User: What chemical problem does this site on the Porphyromonas metallo-beta-lactamase domain protein pose?

Reply: It is built largely from loops, with greasy aromatic and methionine side chains next to charged groups. A binder has to cover the former without leaving the latter buried and unpaired. All structures and outcomes here are model predictions, and experiments might disagree.

User: Here are the sequences.

Target: MALEVHTFSFNFVQVNTYLLVDKATREAAIIDCGCMVPAEENILSSKVEELNATPTLLIATHLHFDHVWGVPFAAQKWGLTPRAHRVEIEKMPPFEEQMRAFGMPPMPERHDLPYQPFETGDRLKLGETLLEVLFVPGHTPGHVAFYEPQQHLLFAGDVLFAGGDIGRTDLPGGSYTTLINSIKTQLMPLDDDTIVYSGHGPQSTIGFERRANSYIQ

Starting 94-residue minibinder: MIRRKFTREQVEAAREAAEALGDDELAEFALRLFEAVDVDQLMGLMFYPFMIKNFKESGDEESYRRYRAMFRDFVRELLRETFGEEAARRLADR

Computed backbone of the complex, before any changes:
Amino acid sequence: MALEVHTFSFNFVQVNTYLLVDKATREAAIIDCGCMVPAEENILSSKVEELNATPTLLIATHLHFDHVWGVPFAAQKWGLTPRAHRVEIEKMPPFEEQMRAFGMPPMPERHDLPYQPFETGDRLKLGETLLEVLFVPGHTPGHVAFYEPQQHLLFAGDVLFAGGDIGRTDLPGGSYTTLINSIKTQLMPLDDDTIVYSGHGPQSTIGFERRANSYIQ
Amino acid sequence: MIRRKFTREQVEAAREAAEALGDDELAEFALRLFEAVDVDQLMGLMFYPFMIKNFKESGDEESYRRYRAMFRDFVRELLRETFGEEAARRLADR
Repeated sequence: MALEVHTFSFNFVQVNTYLLVDKATREAAIIDCGCMVPAEENILSSKVEELNATPTLLIATHLHFDHVWGVPFAAQKWGLTPRAHRVEIEKMPPFEEQMRAFGMPPMPERHDLPYQPFETGDRLKLGETLLEVLFVPGHTPGHVAFYEPQQHLLFAGDVLFAGGDIGRTDLPGGSYTTLINSIKTQLMPLDDDTIVYSGHGPQSTIGFERRANSYIQ
Repeated sequence: MIRRKFTREQVEAAREAAEALGDDELAEFALRLFEAVDVDQLMGLMFYPFMIKNFKESGDEESYRRYRAMFRDFVRELLRETFGEEAARRLADR
């Protein structure tokens, strides 16, 4: 059981989109699809073809617009229903409302497609592997991380960042106290060698962040 | 979203988009805004140059012109909010 991890940096805020491919079955997961323009859509779809991968999961750590911009594209391209945590679906403002809040124009592509929820502690099947859903609210009310327990891979979204940083908590639905508690109770107990794949920027490890991240001391 | 400074790629895209406005004074003020403001507070300053570059490179001339006009309006409004009516009025006289 082994996953290949392919990382893309998409859109104007440089979101990390992850394409996970189960080596045995070639089934794939797309995490936080941030494709925003046709060139980025082509980069992702061409890579899926190059890898002979079959996307079966389209999942989001949270529903901030930059992490889901490409979800309609991916849903249509591969015939997938996107998924996010039930709390995130219920509490987060719609994509278009987020865009208006930042003064950006209405986009022709609609982002009002239905999401199939998952719950805290669910195990999402990806070929012969699985992704555990860890509930880590604070950046948003329903934020999750996806954890692969055999290779110790953590897709943390905007909760924990390399070099001693954490997600912001000043946007609607954010809570600093909640975020710190989430990190301490759900992420810091993971093995030192756990690789942290963040929503932006370079990867890190739980061991390094436990020692060096001043927010969680 | 995390708080960070504009990347080199973002700054270069902004420079190209500002030059494409066809108004040197407006372009100068747009670049001063990129230097003066926190990137997390001014998503439009990141968004519009990204889209303008995309449409220029893809040859979608109609979208390119439309987004340039939108960016021009966005910059003028942001200048008014940031530096006051005098800056906005000077640009409107051009």

What happens with M1Y, M46Y, F47M and M51Y in the binder?

Reply: M1 starts against the target's F65, its backbone hydrogen-bonded to D158. On binder helix 3, M46 touches the target's F12 and V13, M51 meets M36 and V37, and F47 fills a hydrophobic pocket of F12, M36, W69, M104, P105 and M107. The mutant ranks lower than the start. No reliable pose emerges, so the cause is unclear.

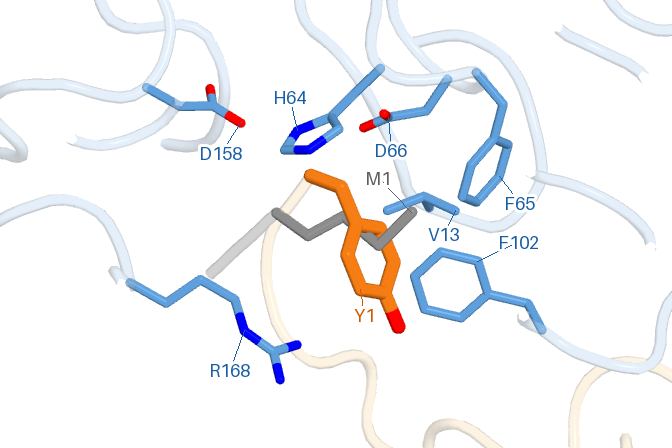
M1Y near target F65 and D158, with the old side chain gray, the new one orange and target residues blue. In every panel, a dashed line is a polar contact in that particular model; the description keeps to bonds found in a majority of the models.

User: How about I2A with F47W?

Reply: I2, in the N-terminal loop, rests on the target's H200, and F47 occupies the pocket. The modelled interface deteriorates. A2 loses steady contact, while W47 keeps the same neighbors. The larger ring may fit less comfortably, but neither substitution is isolated.

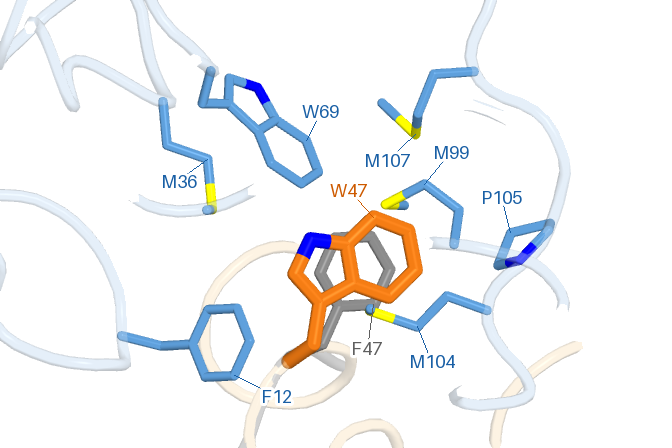
F47W among target F12, M36, W69 and M104.

User: And I2S, E9R and Y48F?

Reply: I2 touches the target's H200 and Y48 its P105, while E9 in helix 1 has no steady partner. The set is predicted to be harmless. S2 lets go, R9 grazes target Q14, and F48 stays on P105, suggesting that the tyrosine hydroxyl is dispensable.

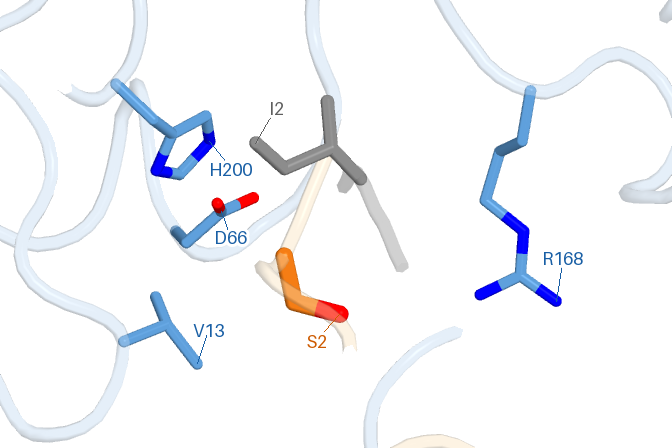
I2S near target H200 and R168, with the old binder overlaid on the new pose.

User: What about N54Q, Y67F and M70E?

Reply: N54 lies against the target's V37, and in helix 4, Y67 brushes its M107 and M70 rests on its P105. This mutant ranks lower. Q54 keeps V37, F67 skims P105 and M107, and E70 hardly reaches P105. A carboxylate beside that nonpolar patch may be costly.

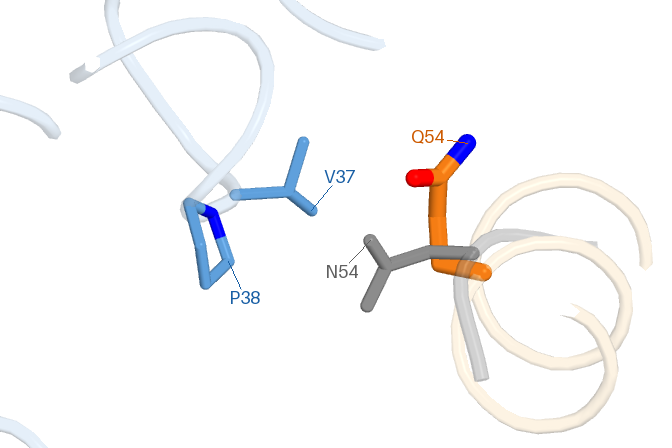
N54Q beside target V37 and P38.

User: What do M1G, R4S, F47Y and F50L do?

Reply: M1 contacts the target's F65 and D158, R4 has no steady partner, F47 sits in the pocket, and F50 covers the target's N11, F12, M36 and V37. They are computed to be strongly unfavorable, leaving no dependable pose. Disturbing several hydrophobic contacts at once is a plausible cause.

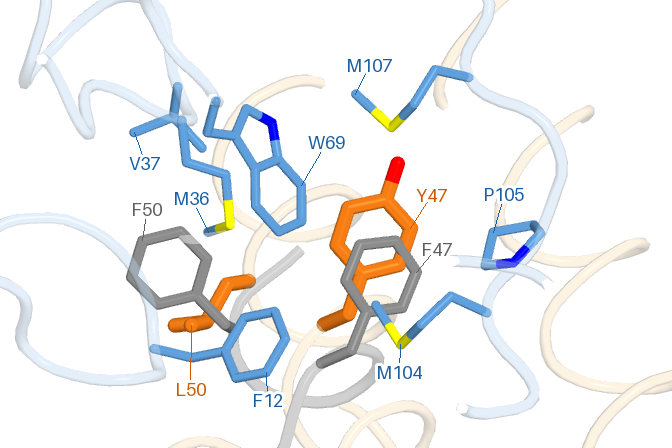
F47Y and F50L with target F12, M36, V37 and W69.

User: And R4S paired with M46F?

Reply: R4 is unengaged, and M46 touches the target's F12 and V13. The ranking is essentially unchanged. S4 brushes V13 and F46 keeps F12, though both F46 and the binder's M43 leave V13. Position 46 seems to have room for a ring.

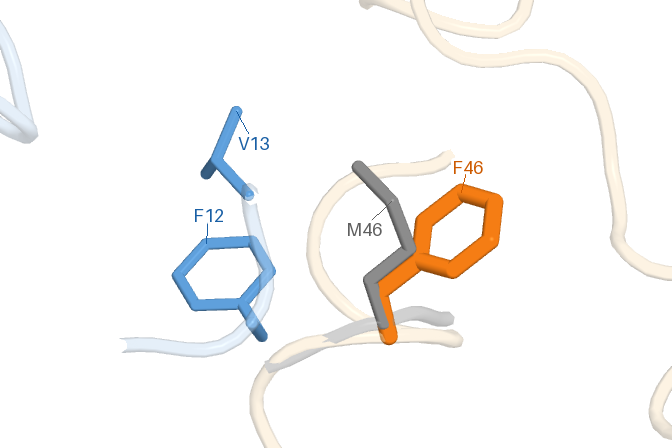
M46F beside target F12 and V13.

User: How do V39L, S58R, F74L and R90Q fare?

Reply: Only F74, in helix 4, reaches the target, grazing G103. The combination is predicted to be harmful. R58 gains target P38, but L74 loses contact and the binder's M43 slips off target V13 and M104. The substitutions may shift helix 3 indirectly.

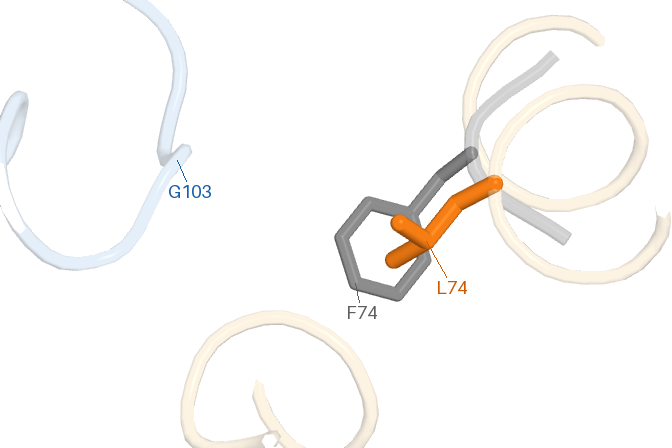
F74L near target G103.

User: What about I2A, N54L and F74L?

Reply: The old residues meet the target's H200, V37 and, faintly, G103, respectively. The mutant ranks lower. Its pose is too uncertain to supply an explanation.

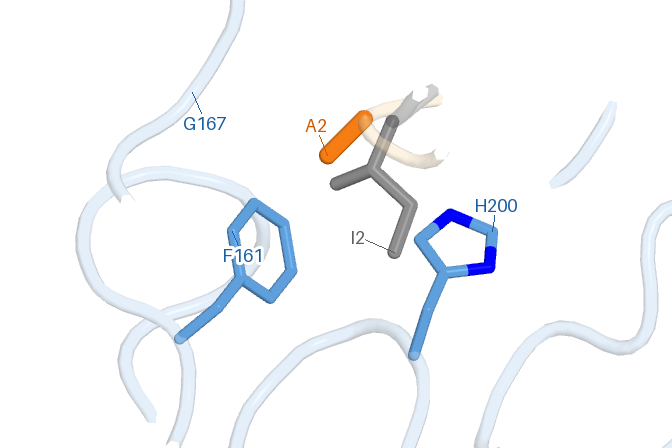
I2A near target F161, G167 and H200.

User: And R4G, N54S and M70Q?

Reply: R4 has no steady contact, N54 touches the target's V37, and M70 its P105. The modelled interface improves, making this the best design so far. S54 keeps V37, while G4 and Q70 are unengaged. The binder's M1 gains target H64 and F102, and its F55 gains P38, although M43 leaves V13. Glycine may let the N-terminal loop settle, and serine may let helix 3 approach, but the credit is shared.

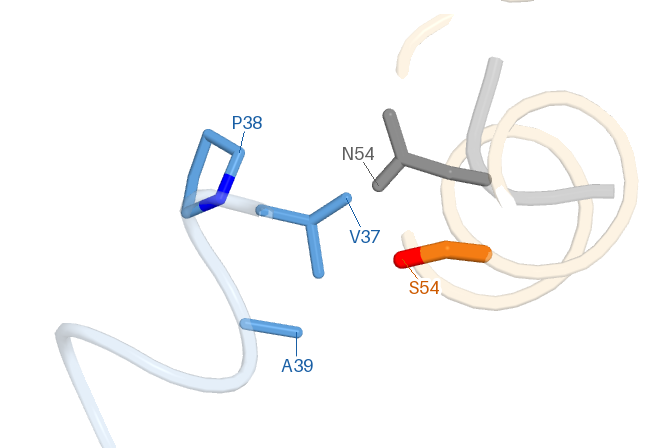
N54S beside target V37, P38 and A39.

User: From there, what do M1F, D40N, F47L and S54D do?

Reply: M1 now touches the target's H64, F65 and F102, with backbone hydrogen bonds to D158 and H200. D40 forms a salt bridge with target R168, F47 fills the pocket, and S54 meets target V37. The mutant ranks far lower, with no trustworthy pose. Removing both a charge pair and the pocket's ring could account for that.

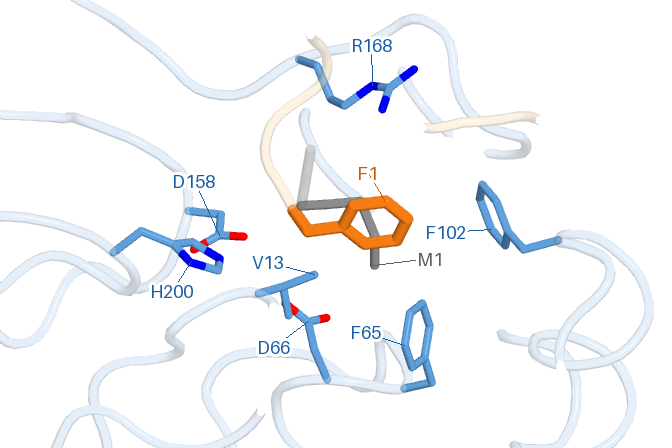
M1F among target F65, F102, D158 and H200.

User: How about M1H, F47V and M51F?

Reply: M1 and F47 hold those same contacts, and M51 lies on the target's M36 and V37. The modelled interface deteriorates sharply. H1 merely brushes target R168, and V47 loses W69, P105 and M107. F51 extends to W69 and M107, and the binder's F50 gains target E40, but these apparently cannot offset a displaced terminus and an underfilled pocket.

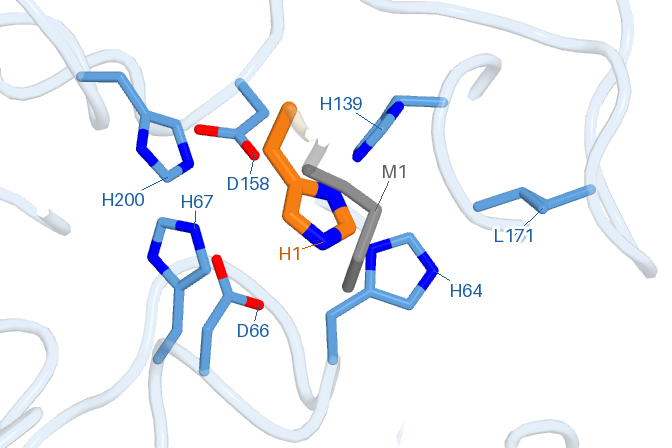
M1H near target H64, D66, H139 and D158.

User: And R3K, F55L and Y67F?

Reply: R3 leans on the target's R168 and F55 on its P38, while Y67 now has no steady partner. The set is computed to be very unfavorable. K3 only skims target D165, and neither L55 nor F67 holds a contact. Arginine's flat guanidinium and phenylalanine's ring may offer packing that their replacements lack.

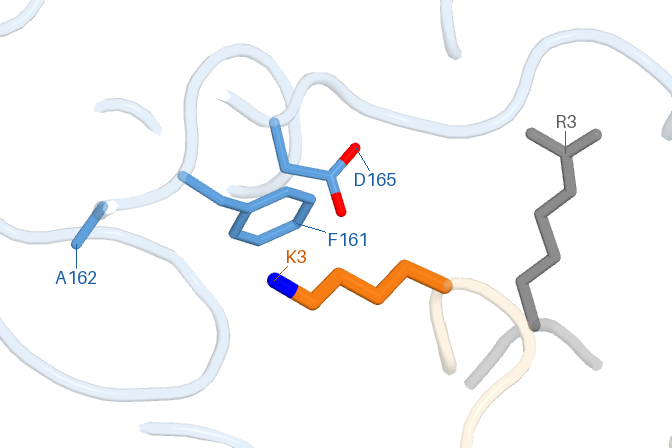
R3K near target F161 and D165, with the old binder overlaid on the new pose.

User: What happens with M46F, F47M and F55R?

Reply: M46 touches the target's F12, F47 the pocket, and F55 the target's P38. This mutant ranks much lower and has no credible pose. Since M46F was tolerated earlier, suspicion falls on the two lost rings.

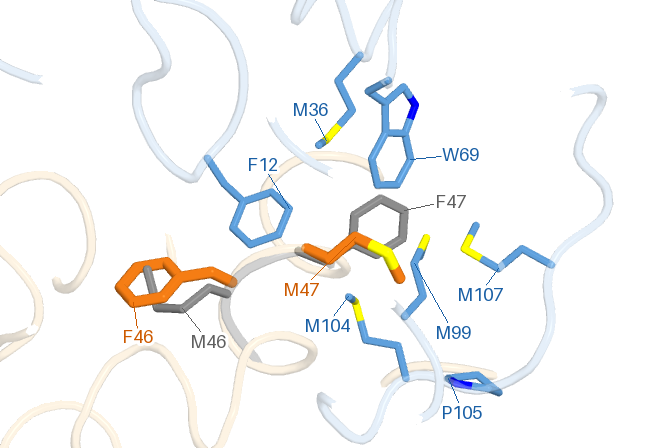
F47M and M46F with target F12, M36 and W69.

User: What about K5R with P49L?

Reply: Neither K5, in the N-terminal loop, nor P49, in helix 3, steadily touches the target. The pair is predicted to be helpful and is carried forward. The new side chains are also unengaged, but the binder's F6 gains target F12, and its Q10 packs against target Q14. Replacing proline restores a backbone hydrogen-bond donor, which may steady the helix bearing F47 and F50.

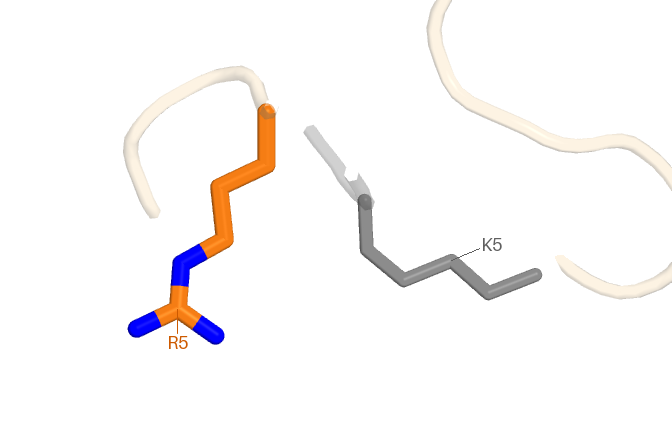
K5R, with the old binder overlaid on the new pose and no target residue close enough to draw.

User: And I2A, A13R, E25K and E35D?

Reply: I2 now only grazes the target's D158, R168 and H200, and the others, in helices 1 and 2, lack steady contacts. The mutant ranks higher and becomes the best design so far. A2 nestles against target D158, F161 and H200, hydrogen-bonding backbone to backbone with R168. The binder's M1 backbone also bonds to R168, and its R3 gains a salt bridge with target D165. R13 brushes target Q14, while K25 and D35 stay unengaged. Alanine may let the loop lie closer, but I2A appeared in two lower-ranked mutants, so any benefit probably depends on context.

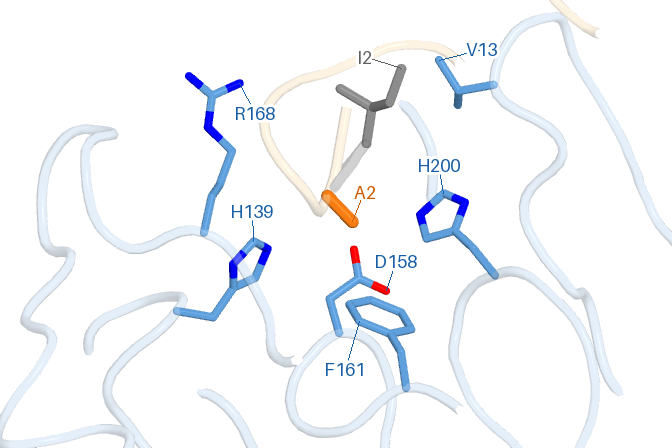
I2A among target D158, F161, R168 and H200.

User: What do R3K, M46S, Y48A and S54K do?

Reply: R3 touches the target's F161 and pairs with its D165, while M46, Y48 and S54 meet its F12, P105 and V37, respectively. The substitutions are predicted to be severely harmful, and no reliable pose remains. Lost nonpolar cover may contribute, as may R3K, now present in two steep declines.

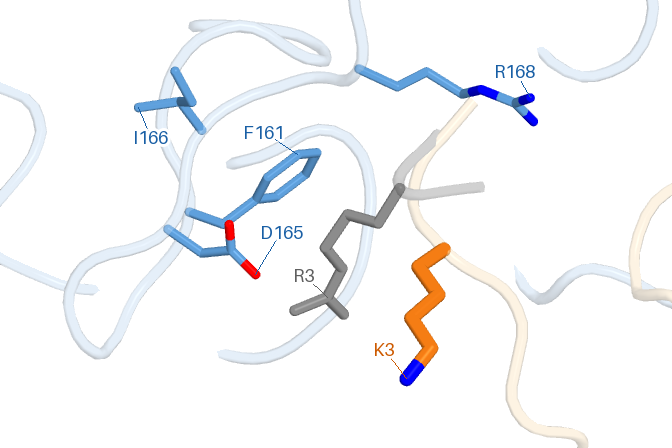
R3K near target F161, D165 and R168.

User: Which design is best overall?

Reply: The one carrying I2A, R4G, K5R, A13R, E25K, E35D, P49L, N54S and M70Q. It ranks far higher than the start, with a confidently modelled interface.

Final sequence: MARGRFTREQVERAREAAEALGDDKLAEFALRLFDAVDVDQLMGLMFYLFMIKSFKESGDEESYRRYRAQFRDFVRELLRETFGEEAARRLADR

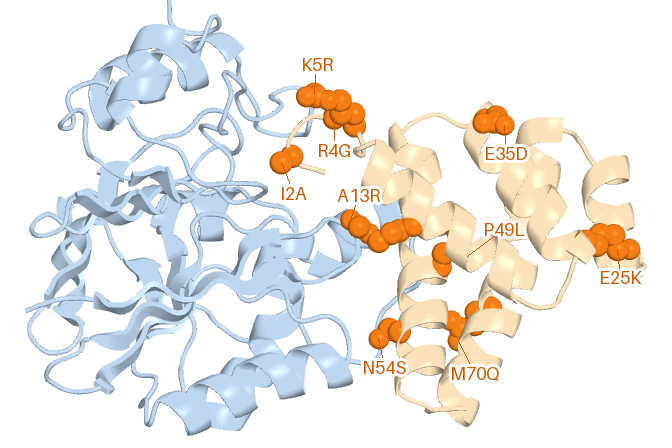
The final complex, with the target pale blue, the binder pale orange and side chains that differ from the start as orange spheres.

User: So what does this target want from a binder?

Reply: The predictions favor a hydrophobic helix face, with the binder's F47 in the pocket around target W69, and M43, M46, F50, M51 and F55 covering target F12, F102 and M36 through P38. Position 48 suits an aromatic ring against target P105, and position 54 a small serine beside V37.

They also favor a close-lying N-terminal loop, where the binder's M1 and A2 backbones bond to target R168 and its F6 covers target F12 and V13. Charges are paired, binder R3 and R5 with target D165, and binder D40 with target R168.

The predictions discourage replacing the binder's M1, R3, F47 or F55. Every mutant that did so ranks lower, though none isolates a single substitution.